# Reading a Minibinder's Interface, One Substitution at a Time

The target is the opioid growth factor receptor (OGFr) conserved domain-containing protein from Oceanospirillales.

Target sequence: MYEVFPMDSRLNPMQLQWLQFYLHGGEDNRGRTLAHIRSQRFSWLEGTHDYVQWLFPLPEASGANQQSPLLTPALARRFMAHPNAESELLTSLDCIAHFWGIVRRQLHFSPNELAGEQEPLWCCPASHNQLRISRVLGCLSCLGQVPIAYELFNYLVNRLRQHGLDPAQLEAVPYWKGASTREPLLPDCAPSIEEIELSLPR

Starting binder, 74 residues: MLTPEEALAENERILARIARRLARTLPPEVVNSQYREILGYLRRHADDPERSFIALRHRLAKLAKAARRVAAER

Predicted starting complex, target first:
Amino acid sequence: MYEVFPMDSRLNPMQLQWLQFYLHGGEDNRGRTLAHIRSQRFSWLEGTHDYVQWLFPLPEASGANQQSPLLTPALARRFMAHPNAESELLTSLDCIAHFWGIVRRQLHFSPNELAGEQEPLWCCPASHNQLRISRVLGCLSCLGQVPIAYELFNYLVNRLRQHGLDPAQLEAVPYWKGASTREPLLPDCAPSIEEIELSLPR
Amino acid sequence: MLTPEEALAENERILARIARRLARTLPPEVVNSQYREILGYLRRHADDPERSFIALRHRLAKLAKAARRVAAER
């Protein structure tokens, strides 16, 4: 027995609260549940500024005074081990994408029926929603949703072009690209091709 | 060592091989849909074969997990 101590027990209280928030119906630092945030009107989602860090945490602090959980490999390991983690994260993505006028089917992104009203929130020269987009892309990448993050990035760039905006001229696009290509926090948790093939049913 | 074209070809071969295995357990229409989406991703991002390979492994692992779940319910 070469390992008897739990290596992952070093989560801080906010990280533990975040796991409860995402996986077990708990509350964020403002007393809101994940379901409550997902059910909000678009005006609330646009006007409220402290929920996105709980839906899509990052390893870096957003500022010295942010009251939000920080991703670490230990937190990511605990989250990703839960059977519902991927579906809950992608449901949060689908919720905020809908607010931005976007629908996702697996790896494919397209405009939803509200895109005409909602796309101006981000499909413009500059907007605070472009910073939110960077956060979403970064969190997806850090938590191993690599194909989804990159396909979302490609969709956003293509929509900018379709609206006559040059992606090379938008300050946000390099940040979106960088976020969509971040290394996962647990890159060695992806099994090898050999391990995948051995795991397949007979 | 591999050129980007060679790496893409290897990734496509791996995808096709494992997709054939997955079709033994998962519905063929699900496997074909996933195959087309993953193949499109690999081709769109052929200029970054290391990141594409990570994405390929991640997606195949998810499908393998789904196949194991279906097989266990038989």

The structures and the effects on binding described here all come from computation; they are a model's reasonable guesses, and nothing has been measured.

## V30I and H58Y

Q: Can the variant carrying V30I and H58Y out-bind the starting design, our first reference?

A: Yes, it is predicted to bind better, and both substitutions carry forward. Residue 30 is in the binder's helix 2 and has no steady contact with the target as either Val or Ile. Position 58, in helix 3, changes more: His58 makes no steady contact, while Tyr58 packs against the target's Val146, Pro147 and Ala190. A broad aromatic ring probably suits this largely nonpolar patch. The whole pose also shifts, however, and the two substitutions were not separated, so the credit can't be assigned to Tyr58 alone.

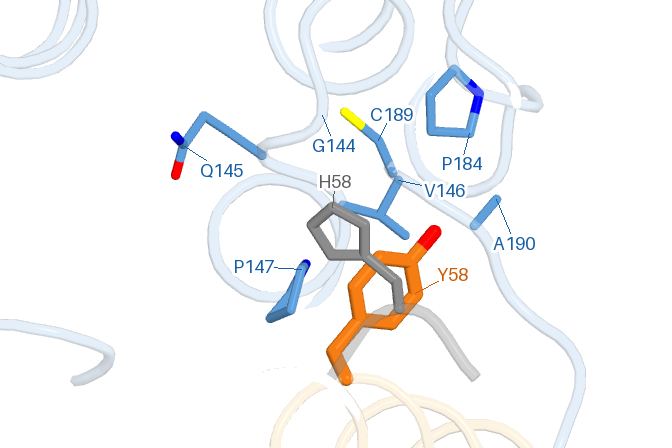
H58Y in close-up, with the old side chain in gray, the new one in orange and target residues, including Val146, Pro147 and Ala190, in blue. Only one of the repeated predictions is pictured each time, with dashes for its possible hydrogen bonds; the text goes by what most predictions agree on, which may be fewer bonds.

## R57Q

Q: If the binder carried R57Q, would its binding to the target get stronger?

A: No, it is predicted to weaken, so the reference stays as it was. In helix 3, the binder's Arg57 forms a salt bridge with the target's Glu183, hydrogen-bonds to the backbone of Ala190 and Pro191, and packs on Ala190. Gln57 keeps only the hydrogen bond to the Pro191 backbone and packs on Pro191 instead. The likely cost is charge: Gln is neutral and can't form a salt bridge with Glu183. The binder's Glu50 also loses its contacts with the target's Tyr150.

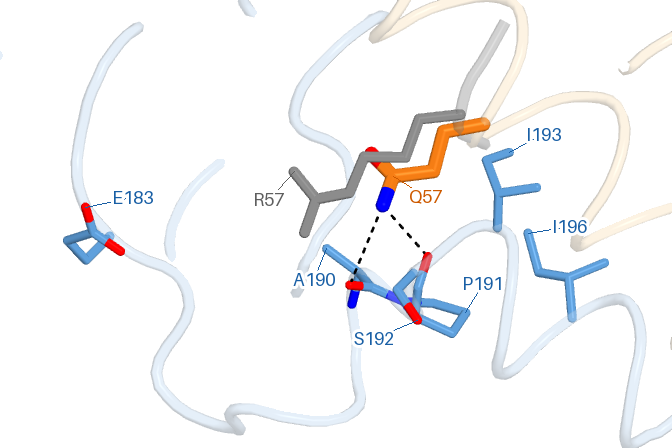
R57Q in close-up, with the target's Glu183, Ala190 and Pro191 among the residues drawn.

## R57D

Q: Good or bad for binding: R57D?

A: Bad, and by a large margin in the prediction; Arg57 stays in the reference. The same salt bridge and backbone hydrogen bonds are at stake, but this time the model offers no placement of the new side chain that can be trusted. Asp reverses the charge, so a plausible reason is that it would repel the target's Glu183 where Arg attracts it.

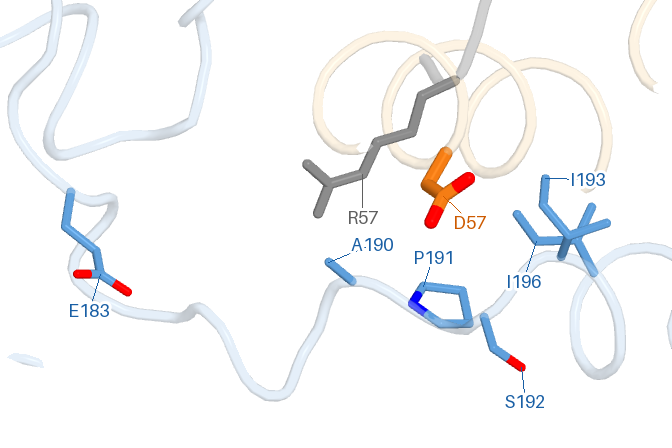
R57D in close-up, with the target's Glu183, Ala190 and Pro191 among the residues drawn.

## A67D

Q: Would A67D strengthen how the binder grips the target?

A: No, the grip is predicted to weaken, and the reference keeps Ala67. This residue lies toward the end of helix 3, where its small side chain packs on the target's Pro201. The model can't place Asp67 reliably, so its new contacts are unknown. A charged group is probably a poor replacement for a small nonpolar one beside a proline.

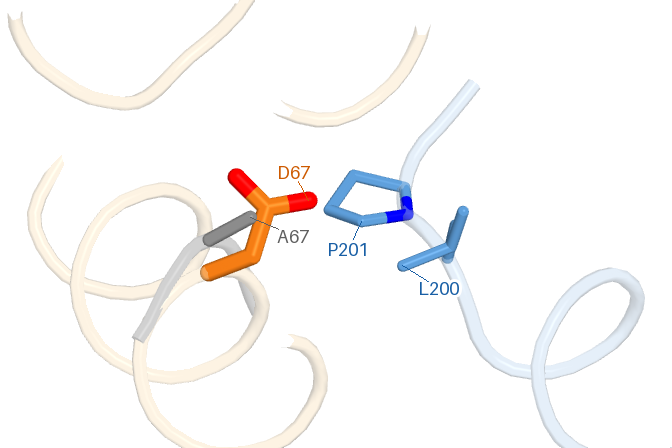
A67D in close-up, with the target's Leu200 and Pro201.

## E50D and I54V

Q: Could you be kind and say whether, after E50D and I54V together, the binder attaches to the target better than before?

A: No, it is predicted to attach less well, and neither substitution is kept. Both residues are in helix 3. Glu50 hydrogen-bonds to and packs on the target's Tyr150, and forms a salt bridge with Lys177. Ile54 packs on Pro147 and Tyr150. Asp keeps the negative charge and Val stays nonpolar, but each is smaller than the residue it replaces, so reduced reach may be the problem. The variant has no reliable predicted pose, and the pair leaves open which change matters more.

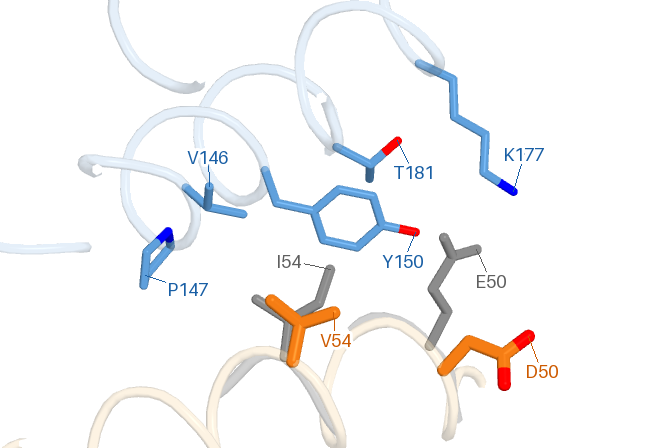
E50D and I54V in close-up, with the variant laid onto the earlier design's pose and target residues including Pro147, Tyr150 and Lys177.

## R17Y

Q: Can the R17Y variant out-bind the reference?

A: No, it falls far short in the prediction, and Arg17 stays. In helix 1, this residue packs on the target's Glu197 and forms a salt bridge with it. Where Tyr17 would settle is uncertain. What is certain is that Tyr lacks Arg's positive charge, so the salt bridge can't survive, which is a likely reason for the loss.

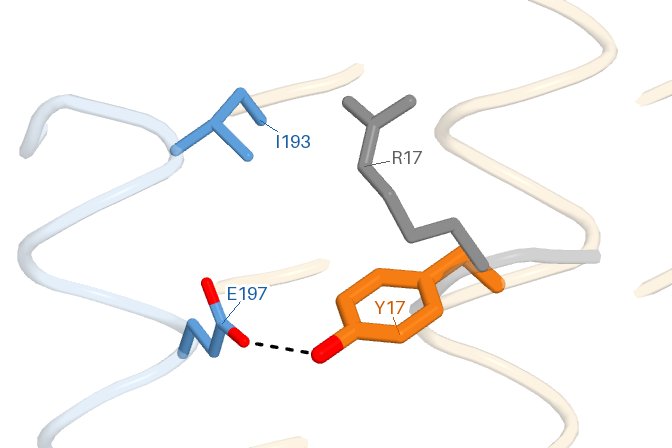
R17Y in close-up, with the target's Ile193 and Glu197.

## L26F and A66R

Q: If the binder carried L26F and A66R, would its binding to the target get stronger?

A: Yes, it is predicted to get stronger, and both substitutions join the reference. Yet neither position touches the target steadily, before or after: residue 26 is in a loop and residue 66 is in helix 3. The differences appear elsewhere. The binder's Arg21 gains hydrogen bonds to the backbone of the target's Leu200 and Pro201, while the binder's Leu22 stops packing on Leu200. These contacts don't show how the two substitutions bring about the gain, or which one matters.

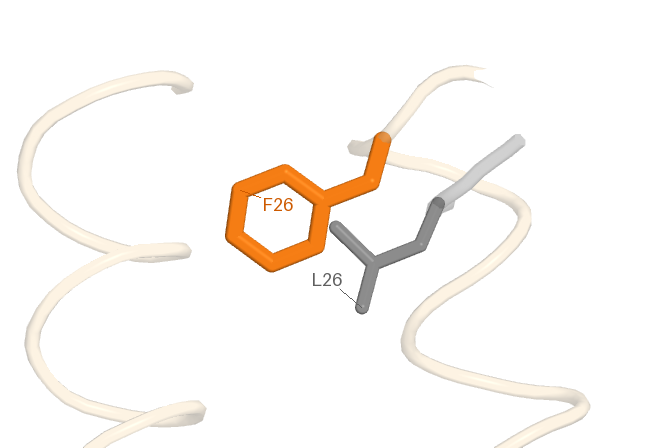
L26F in close-up, with no target residue close enough to be drawn.

## A67E and R68N

Q: Good or bad for binding: A67E with R68N?

A: Bad, with a large predicted loss, so Ala67 and Arg68 remain. These neighbors in helix 3 both face the target's end segment. Ala67 packs on Pro201, while Arg68 hydrogen-bonds to Ser199 and packs on Ser199 and Pro201. Neither new side chain is placed with confidence. Glu67 puts a charge beside the proline, as Asp67 did, and Asn68 is shorter and uncharged. Either change could contribute, and this pairing can't divide the blame.

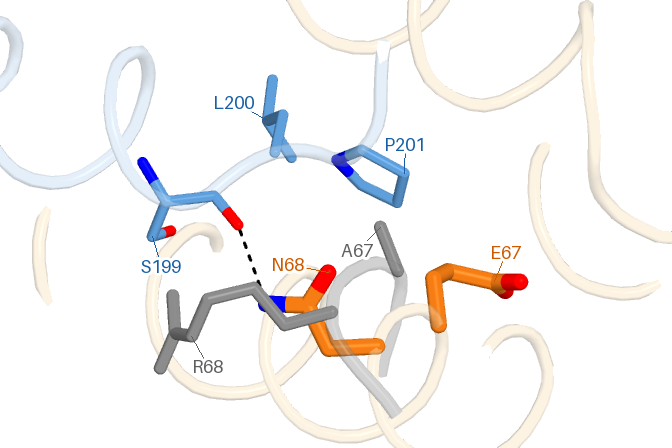
A67E and R68N in close-up, with the target's Ser199, Leu200 and Pro201.

## E37A and Y58M

Q: Would E37A and Y58M together strengthen how the binder grips the target?

A: No, the grip is predicted to weaken greatly, and both are dropped. In helix 2, Glu37 has only a marginal contact with the target's Gln106, and Ala37 has none. At position 58, Tyr packs on Val146, Pro147, Pro184 and Ala190, whereas Met reaches only Gly144 and Val146. Losing the aromatic ring's broad surface may therefore hurt, though the substitutions were not tested apart. Some contacts improve, including a salt bridge from the binder's Arg44 to the target's Glu151, but they don't rescue the prediction.

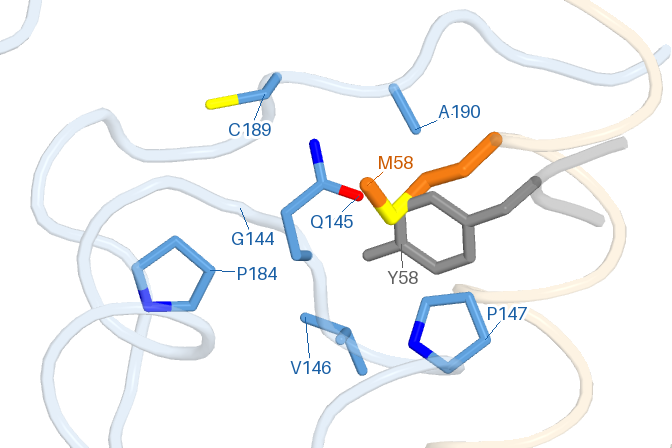
Y58M in close-up, with target residues including Gly144, Val146, Pro147, Pro184 and Ala190.

## A61Y

Q: Could you be kind and say whether, after A61Y, the binder attaches to the target better than before?

A: No, it is predicted to attach less well, and Ala61 stays. The contact list alone would suggest otherwise. Ala61, in helix 3, packs on the target's Pro191 and Ile196; Tyr61 keeps both, adds packing on Asp188 and Cys189, and hydrogen-bonds to the Asp188 backbone. The one listed loss is the binder's Tyr58 packing on Pro184. Perhaps the much larger side chain fits poorly in a space that suits Ala, but the contacts don't settle it.

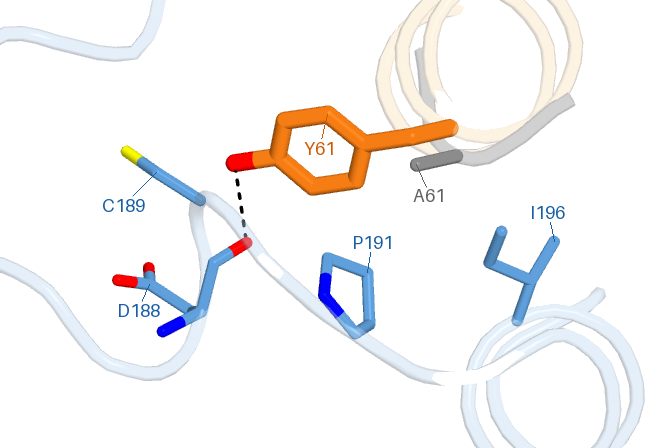
A61Y in close-up, with the target's Asp188, Cys189, Pro191 and Ile196.

## A55Y

Q: Can the A55Y variant out-bind the reference?

A: Yes, it is predicted to do so, and Tyr55 carries forward. In the reference, Ala55 sits in helix 3 without a steady target contact. Tyr55 packs on the target's Leu107. As this is a single substitution, the predicted gain belongs to it, and the likely reason is simple: a large aromatic side chain reaches a nonpolar residue that Ala leaves untouched.

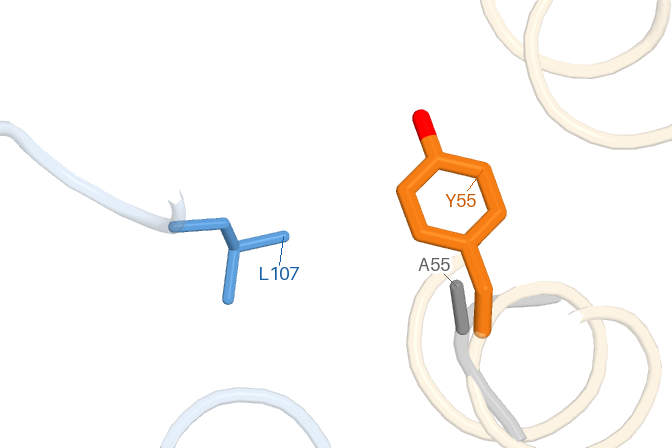
A55Y in close-up, with the target's Leu107.

## T25Y and A61Y

Q: If the binder carried T25Y and A61Y, would its binding to the target get stronger?

A: No, it is predicted to weaken instead, and the reference is unchanged. In helix 1, Thr25 hardly meets the target's Pro201, while Tyr25 packs on it and hydrogen-bonds to its backbone. Tyr61 again hydrogen-bonds to the Asp188 backbone and packs on Pro191 and Ile196. Against these gains, the binder's Arg57 loses its salt bridge with Glu183, and Ala67 no longer packs on Pro201. A61Y also scored as a loss by itself, so its bulk may again be a burden; the effect of T25Y alone is unknown.

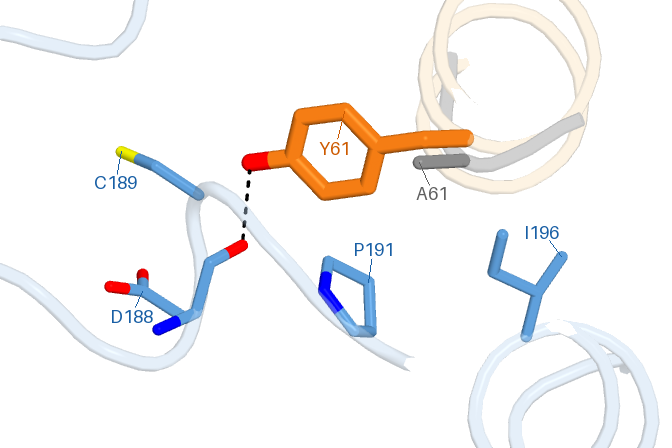
A61Y in close-up, from the variant that also carries T25Y, with the target's Asp188, Cys189, Pro191 and Ile196.

## R17Y and I54S

Q: Good or bad for binding: R17Y with I54S?

A: Bad, and again the predicted loss is large; Arg17 and Ile54 stay. Arg17 supplies the salt bridge to the target's Glu197, and R17Y was already strongly unfavorable alone. Ile54 packs on Val146, Pro147 and Tyr150. Ser is smaller and polar, so it probably makes a poor substitute there, but its separate share is unknown and the model has no dependable pose for the pair.

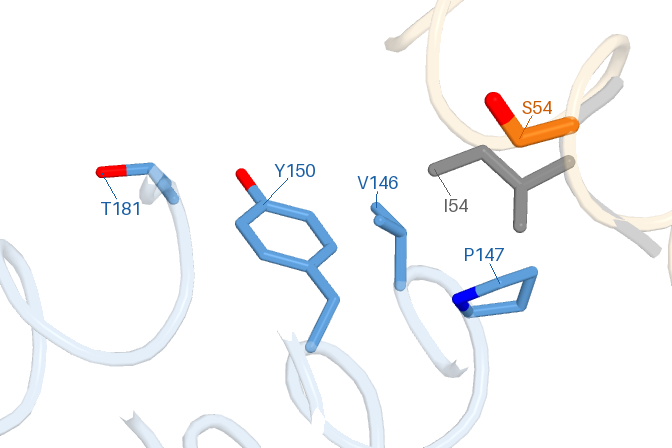
I54S in close-up, with the target's Val146, Pro147, Tyr150 and Thr181.

## R51K

Q: Would R51K strengthen how the binder grips the target?

A: No, it is predicted to weaken the grip greatly, and Arg51 stays. This helix 3 residue packs on the target's Tyr150 and Asn154 and forms a salt bridge with Glu151. Lys51 retains the positive charge, the salt bridge and the packing on Tyr150, but loses Asn154. Salt bridges made by the binder's Glu50 and Arg57 also vanish. Charge alone evidently isn't enough in this prediction; Arg's larger head group may matter.

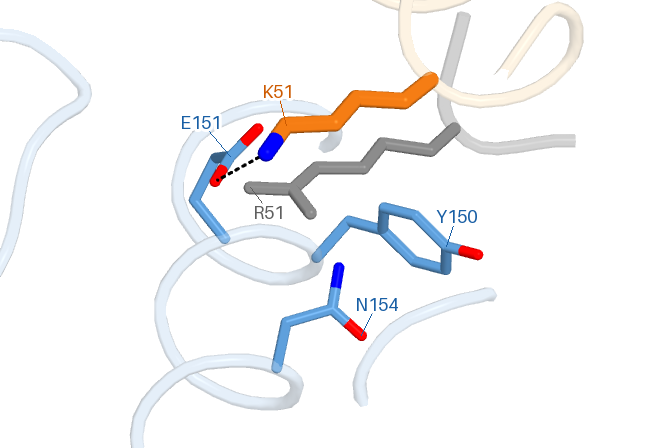
R51K in close-up, with the target's Tyr150, Glu151 and Asn154.

## R59Y

Q: Could you be kind and say whether, after R59Y, the binder attaches to the target better than before?

A: Yes, it is predicted to attach better, and Tyr59 joins the reference. Position 59 is in helix 3, and neither Arg nor Tyr has a steady target contact there. No other contact change accounts for the gain, so the reason remains open.

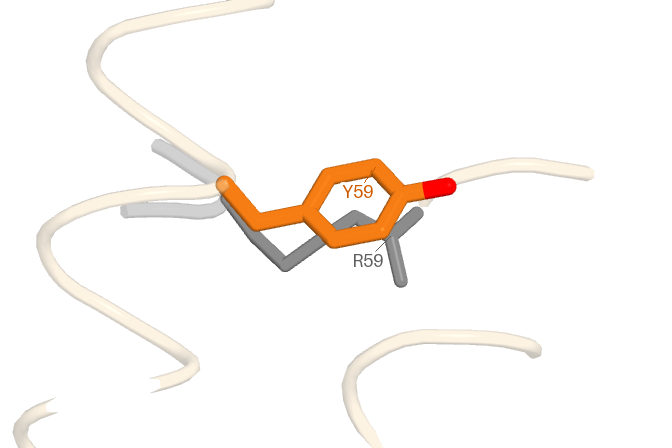
R59Y in close-up, with no target residue close enough to be drawn.

## The design that results

The best design is the reference after R59Y. It carries V30I, H58Y, L26F, A66R, A55Y and R59Y, and is predicted to bind far better than the starting binder.

Final binder: MLTPEEALAENERILARIARRLARTFPPEIVNSQYREILGYLRRHADDPERSFIYLRYYLAKLAKRARRVAAER

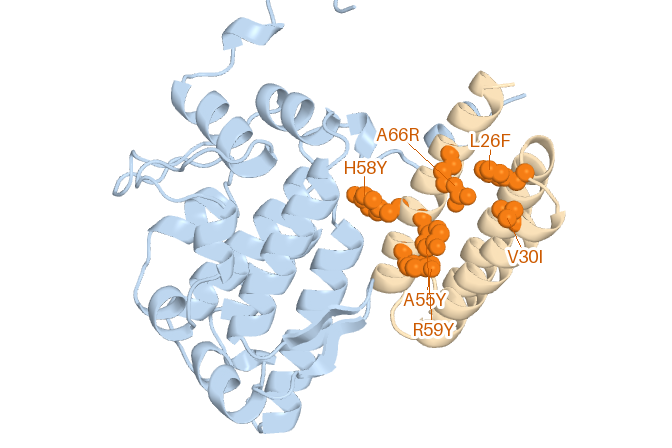
The whole final complex, with the target in pale blue, the binder in pale orange and the side chains that differ from the start as orange spheres.

## What this target wants from a binder

The predictions favor positive charge opposite the target's acidic residues. Arg17 faces Glu197, Arg51 faces Glu151 and Arg57 faces Glu183. At 57, both neutral Gln and negative Asp do worse; at 51, even Lys does much worse, so Arg itself is the choice to keep.

They also favor nonpolar and aromatic surface along helix 3. Tyr55 meets Leu107 with a clear predicted benefit. Tyr58 covers Val146, Pro147, Pro184 and Ala190, and looks preferable to His or Met, although both comparisons included a second substitution. Ile54 and Glu50 are best left alone, with the same caution about paired changes.

Size matters too. Ala61 is favored over Tyr despite Tyr's extra contacts, and Ala67 is favored over Asp beside Pro201, with Glu also doing badly when paired with R68N. Arg68 is worth keeping for its contacts with Ser199 and Pro201, though its own contribution was never isolated.

Finally, a longer contact list doesn't guarantee a better prediction, and helpful substitutions such as R59Y can lie away from the interface.